A phenylalanine, set in a loop beside a short helix, is the only aromatic residue in this site on a glutaredoxin from Paenibacillaceae. Around it lies a mostly nonpolar surface of alanines, isoleucines, a leucine, a methionine and a proline, with a few polar residues mixed in. The design was a helical minibinder of 93 residues. All structures and binding outcomes described here were computed, and none came from an assay.

Target sequence: MTLSAKVEVFVDGSPRCEDVVRQVKELACSKCEVIVYNLNDPISIANMANKASDYGIENFPAVTINGKLVEIDKLKNVKASHS

Starting binder: SRATERRFLRAVVRETERMVEEVEDEDGEASPREREELKEELIRMVAALRRRYGVSIMVMFAVVDIINEVMDGAEGKSKREILREVIRRVRRQ

Predicted structure:
């Protein structure tokens, strides 16, 4: 079974956020759509505002999979299990 | 703080008022291209003010939500009408 997912990453351009973006892109399967919303881009800011509220995002960096907020620490655990 | 948030909101109003004065006098509807450009300019201005005043990203998003709502209802309006609606809504925050 091939899983496809929409992975959205919400970042403010800090080094910590850049690490999260890199980690997500490394973990995402080839069939996943990865979208990065960055506070440095006005188009991203417009899109972030309603999504942040809809998804319950209060802090950056944040990652959602198919519109559901995920714990950043769990991304590291998933990476560790994909030896 | 609430005081910093009030200063930020006042700055948004002041800068949007300057944009009203800078818009060339047109009685006609803003085109889709003009509306897109105006939205981008507004958001860029708000992001710059957030950084200057140090308010939270969520305070900035509250203002961006207002801008998005105004732009979503902007068909048929001039640039000045759009900007004045932004001012009106931000003042009510």
């Amino acid at each position: 079974m091939t899983l496809s997912a929409k992975v959205e990453v919400f970042v403010d351009g800090s080094p910590r956020c850049e690490d999260v973006v890199r980690q997500v892109k490394e973990l995402a399967c080839s069939k996943c759509e990865v979208i990065v919303y960055n506070l440095n881009d006005p188009i991203s800011i417009a899109n972030m505002a309603n999504k942040a509220s809809d998804y319950g995002i209060e802090n950056f960096p944040a990652v959602t999979i198919n519109g559901k907020l995920v714990e950043i620490d769990k991304l590291k655990n998933v990476k560790a299990s994909h030896s | 703080s609430r005081a910093t948030e009030r200063r930020f909101l006042r700055a948004v109003v002041r800068e949007t008022e300057r944009m009203v004065e800078e818009v060339e006098d047109e009685d006609g509807e803003a085109s889709p291209r003009e509306r897109e450009e105006l939205k981008e300019e507004l958001i860029r201005m708000v992001a710059a003010l957030r950084r200057r005043y140090g308010v939270s990203i969520m305070v900035m998003f509250a203002v961006v939500d207002i801008i998005n709502e105004v732009m979503d209802g902007a068909e048929g309006k001039s640039k000045r009408e759009i900007l004045r609606e932004v001012i009106r809504r931000v003042r009510r925050q």

The starting binder met the target with two helices. From helix 2, Glu40 and Arg44 rested on the target's Pro42, while the binder's Ile43 lay against the target's Pro42, Ile45 and Ala46. From helix 3, Ile57 touched the target's Leu39 and Phe60, and Phe61 sat among the target's Leu39, Met48, Ala49, Ala52 and Phe60. Farther along, the binder's Val64 met the target's Ile45 and Ala49, and its Asn68 made a hydrogen bond to the backbone of the target's Ala46.

The first variant, Glu40→Lys/Ile57→Val, came out ahead in the prediction and became the best design so far. On helix 2, the lysine lay against the target's Ile43, whereas the glutamate had met Pro42. On helix 3, valine kept isoleucine's contacts with the target's Leu39 and Phe60 despite being a carbon smaller. Lysine's long hydrocarbon stem may suit a nonpolar neighbor, but either substitution could have supplied the gain.

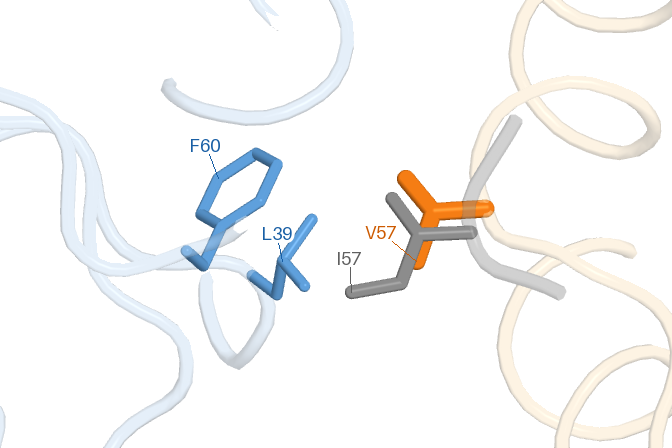
Ile57→Val beside the target's Leu39 and Phe60, with the old side chain in gray, the new one in orange and target residues in blue. Throughout, dashed lines are the polar contacts of just the one model drawn; the discussion ignores those that don't recur across predictions.

Lys40→Arg/Val64→Ile was expected to be a weaker binder and was dropped. Arginine only grazed the target's Ile43, where lysine had packed against it. Isoleucine, on helix 3, met the same target residues as valine, Ile45 and Ala49. The looser contact at position 40 might explain the loss, as might extra bulk at 64.

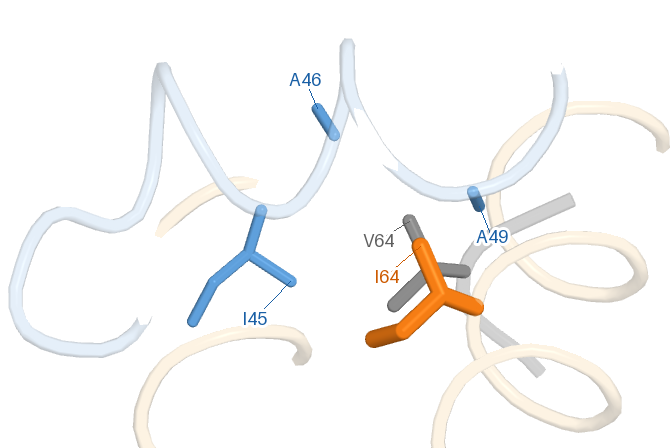
Val64→Ile with the target's Ile45, Ala46 and Ala49.

Arg89→Leu left predicted binding about the same and was not kept. Neither side chain at this helix 4 position made lasting contact with the target, so trading a charge for a nonpolar group had little to act on.

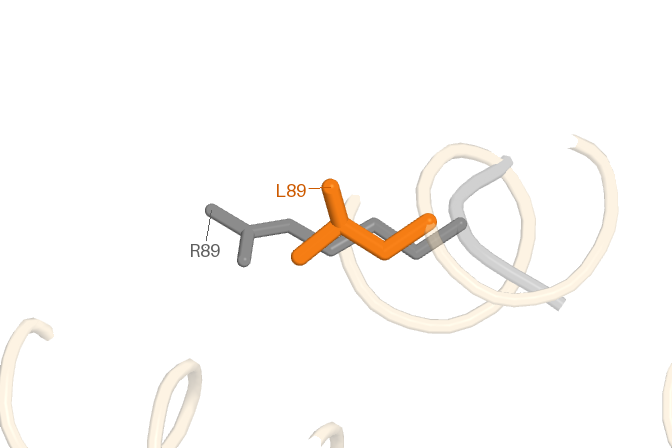
Arg89→Leu, with no target residue near enough to be drawn.

Ile43→Leu/Asp65→Ser was predicted to diminish binding sharply and was discarded. The binder's Ile43 had fitted against the target's Pro42, Ile45 and Ala46, and Asp65, on helix 3, against the target's Ala49. The variant could not be placed reliably on the target. Leucine matches isoleucine in size but branches farther from the backbone, which could spoil a close fit, although the serine may also have contributed.

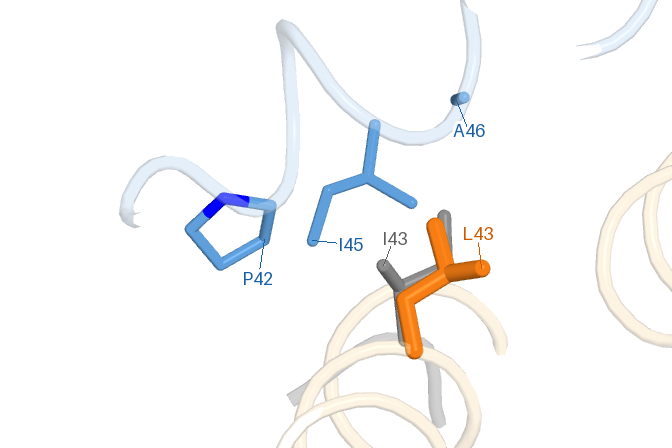
Ile43→Leu with the target's Pro42, Ile45 and Ala46.

Phe61→Trp/Asn68→Thr, both on helix 3, fell far behind in the prediction and was set aside. With no dependable binding arrangement, there were no new contacts to compare. Tryptophan may be too large for the hollow that phenylalanine filled between the target's Leu39, Met48, Ala49, Ala52 and Phe60. Threonine, for its part, lacks the amide with which asparagine reached the backbone of the target's Ala46.

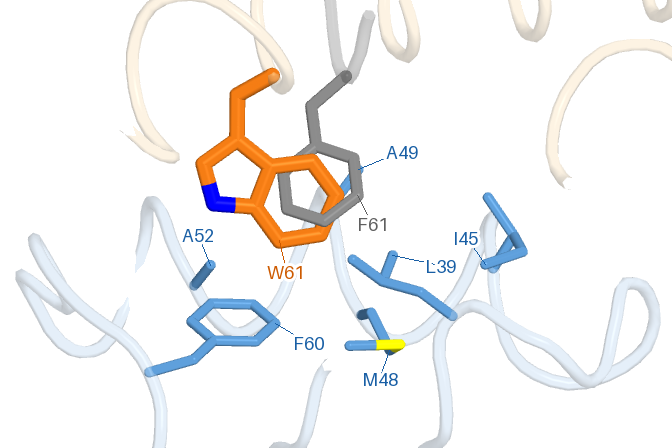
Phe61→Trp among the target's Leu39, Ile45, Met48, Ala49, Ala52 and Phe60.

Phe61→Tyr, on its own, was predicted to bind much more weakly, so phenylalanine stayed. Adding just a hydroxyl to the ring left the complex without a well-defined structure. The likely reason is that the target's pocket is snug and nonpolar: a hydroxyl needs extra room, and it is costly to bury without a hydrogen-bond partner.

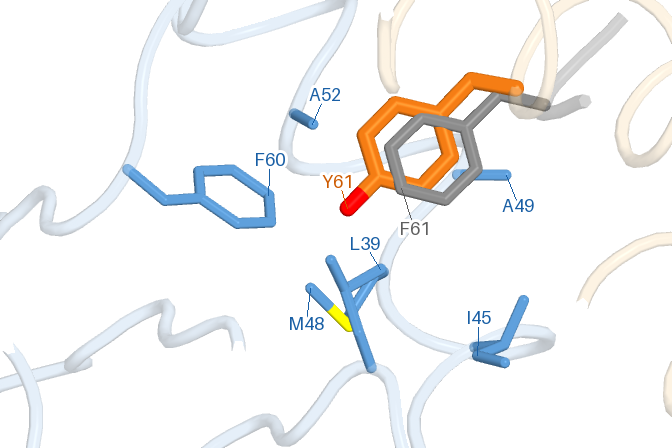
Phe61→Tyr among the target's Leu39, Ile45, Met48, Ala49, Ala52 and Phe60.

Glu36→Met/Ser78→Thr was predicted to boost binding, and both substitutions were carried forward. Position 36 lies on the binder's helix 2 and position 78 in a loop, and neither held a consistent contact with the target before or after. The contacts therefore do not explain the gain.

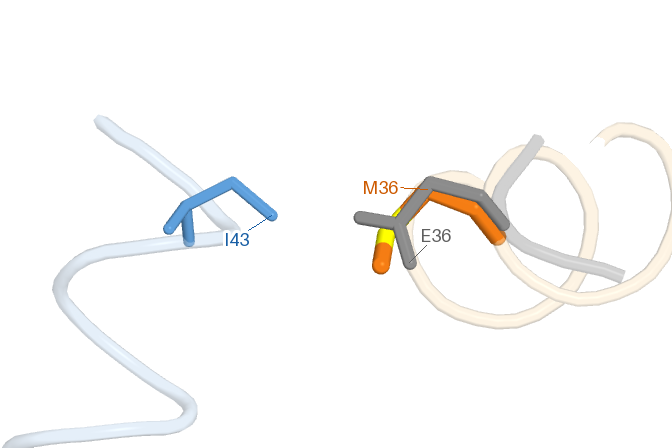
Glu36→Met with the target's Ile43.

Lys39→Tyr/Lys40→Phe was expected to be a far weaker binder and was not retained. On the binder's helix 2, Lys39 had only brushed the target's Ala46, while Lys40 by now lay across the target's Pro42 and Ile43. With rings at both positions, the binder's placement became uncertain. Rigid aromatic groups may fit this edge less readily than flexible lysines, though the effect cannot be pinned on either one.

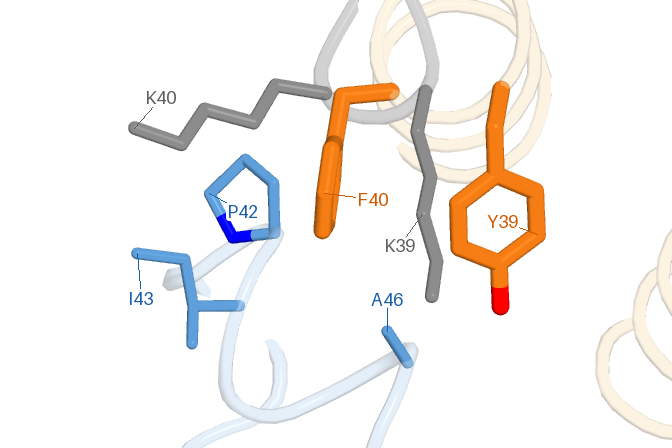
Lys39→Tyr/Lys40→Phe with the target's Pro42, Ile43 and Ala46.

Lys39→Met came out about level in the prediction, and lysine remained. A glancing contact with the target's Ala46 gave way to an equally faint one with the target's Ile43. This binder position appears to tolerate a slim, flexible side chain with or without a charge.

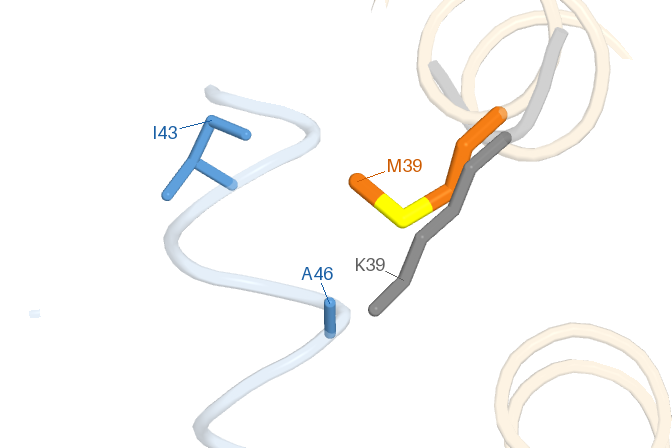
Lys39→Met with the target's Ile43 and Ala46.

Phe61→Tyr, now made in the design carrying Met36 and Thr78, came out far behind in the prediction and was again rejected. Phenylalanine's packing in the pocket beside the target's Met48 and Phe60 was replaced by no trustworthy arrangement. The earlier gain elsewhere in the binder evidently did not offset the hydroxyl.

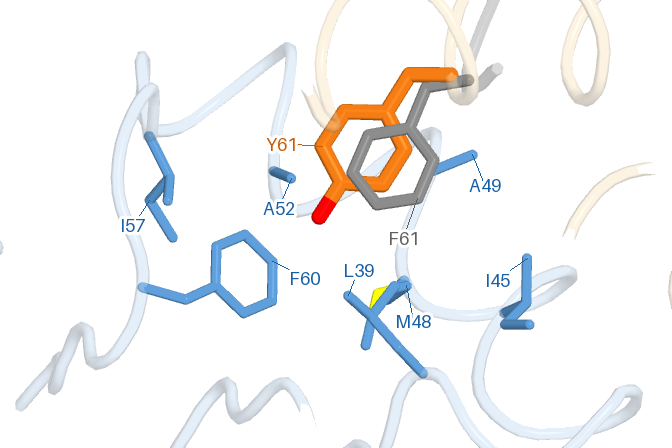
Phe61→Tyr among the target's Leu39, Ile45, Met48, Ala49, Ala52, Ile57 and Phe60.

Ala47→Glu made no real difference to predicted binding and was not adopted. From helix 2, the longer glutamate packed against the target's Ile45, which alanine had scarcely reached. Meanwhile, the binder's Val57 lost its contact with the target's Leu39, so the two effects may have canceled.

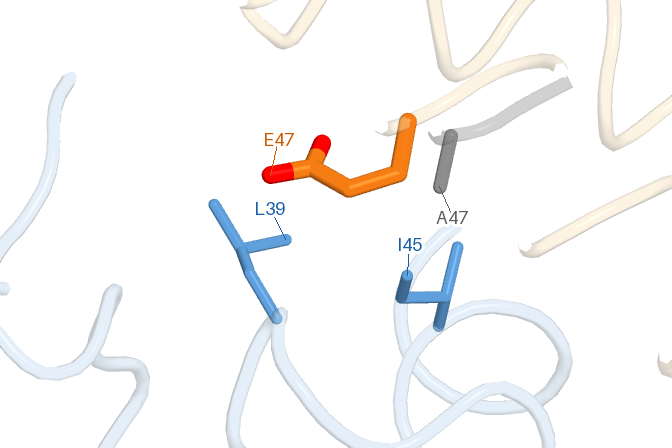
Ala47→Glu with the target's Leu39 and Ile45.

Lys39→Leu/Phe61→Ser was predicted to bind far more weakly and went no further. No clear binding mode emerged. The binder's Lys39 had been marginal to the interface, whereas Phe61 had been lodged in the target's nonpolar pocket. Small, polar serine would leave that space largely empty, making it the likelier cause, though the leucine was not tested alone.

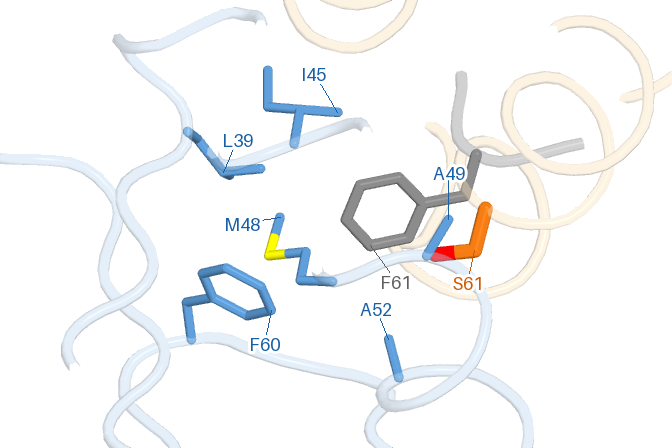
Phe61→Ser among the target's Leu39, Ile45, Met48, Ala49, Ala52 and Phe60.

Met60→Tyr/Asn68→Asp was predicted to diminish binding greatly and was abandoned. On the binder's helix 3, Met60 had lightly touched the target's Leu39 and Ile45, and Asn68 had bonded to the backbone of the target's Ala46. The variant's position on the target was unresolved. Aspartate normally cannot donate a hydrogen bond to a backbone carbonyl as asparagine can, and tyrosine might crowd the interface; either could be responsible.

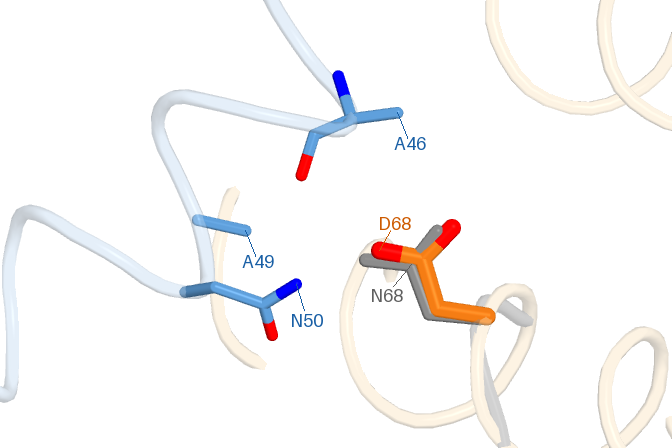
Asn68→Asp with the target's Ala46, Ala49 and Asn50, the variant laid onto the earlier design's pose.

Asp65→Arg was predicted to bind more tightly and became the best design so far. Aspartate had by this point only skimmed the target's Ala49 and Asn50. Arginine stretched from helix 3 to pack against the target's Ala49 and Ser53 and to hydrogen-bond with the backbone of Ala49. Elsewhere, the binder's Met58 gained contact with the target's Phe60, and the binder's Asn68 added a hydrogen bond to the target's Asn50. A long, positively charged side chain seems to suit this end of the target helix better than a short acid.

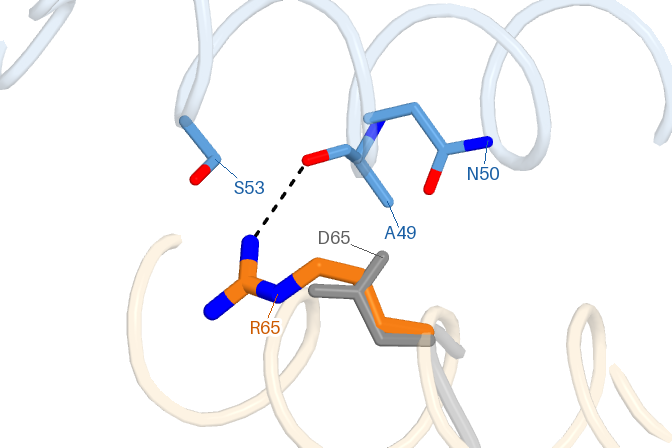
Asp65→Arg with the target's Ala49, Asn50 and Ser53.

Arg65→Lys was expected to be about as strong a binder, and arginine was retained. Lysine made only fleeting contact with the target's Ala49 and Asn50, without arginine's backbone hydrogen bond or its packing on Ser53. The binder's Met58 also came away from the target's Phe60. Since these losses cost little, the advantage over aspartate may come from the length or charge that arginine and lysine share.

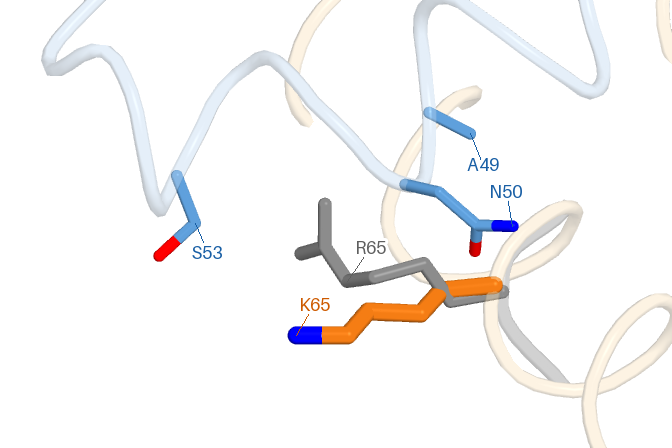
Arg65→Lys with the target's Ala49, Asn50 and Ser53.

Phe61→Asn/Asn68→Asp finished far behind in the prediction and was not kept. The binder no longer settled convincingly on the target. Asparagine put a small polar group where the ring had filled the nonpolar pocket, while aspartate replaced the amide that had bonded to the target's Ala46 and Asn50. Both substitutions plausibly hurt, and their shares cannot be separated.

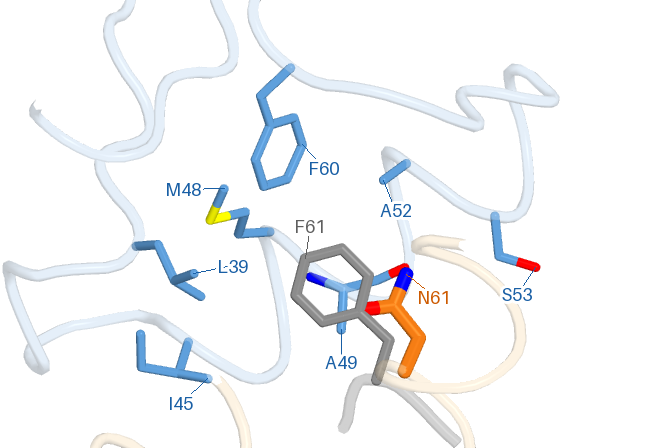
Phe61→Asn among the target's Leu39, Ile45, Met48, Ala49, Ala52, Ser53 and Phe60.

The best design overall carried Glu36→Met/Glu40→Lys/Ile57→Val/Asp65→Arg/Ser78→Thr. It was predicted to bind far more tightly than the starting binder, and its interface was modelled with confidence.

Final binder: SRATERRFLRAVVRETERMVEEVEDEDGEASPRERMELKKELIRMVAALRRRYGVSVMVMFAVVRIINEVMDGAEGKTKREILREVIRRVRRQ

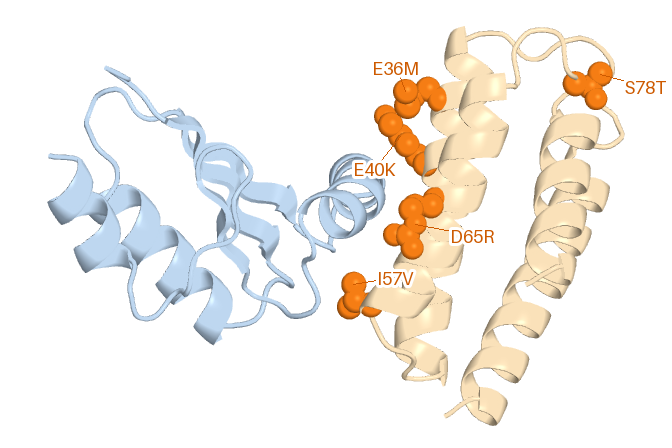
The whole final complex, with the target in pale blue, the binder in pale orange and the side chains that differ from the start as orange spheres.

Against this target, the predictions most clearly favor phenylalanine at binder position 61, in the pocket formed by the target's Leu39, Met48, Ala49, Ala52 and Phe60. Tyrosine alone was enough to cause a large predicted loss, and variants containing tryptophan, serine or asparagine there also fared badly. Around that ring, the favored design used nonpolar side chains: Val57 and Met58 against the target's Phe60, Val64 against its Ile45 and Ala49, and Ile43 against its Pro42, Ile45 and Ala46.

At the margins, the predictions favor long, basic side chains: arginine or lysine at binder position 65, near the target's Ala49, and probably lysine at 40, beside the target's Pro42 and Ile43. They also favor keeping the amide of the binder's Asn68 for hydrogen bonds to the target's Ala46 backbone and Asn50, although it was only ever replaced alongside another residue. With that same caveat, they argue against leucine at binder position 43 and aromatic rings at 39, 40 and 60. Above all, they disfavor polar groups in the pocket beside the target's phenylalanine.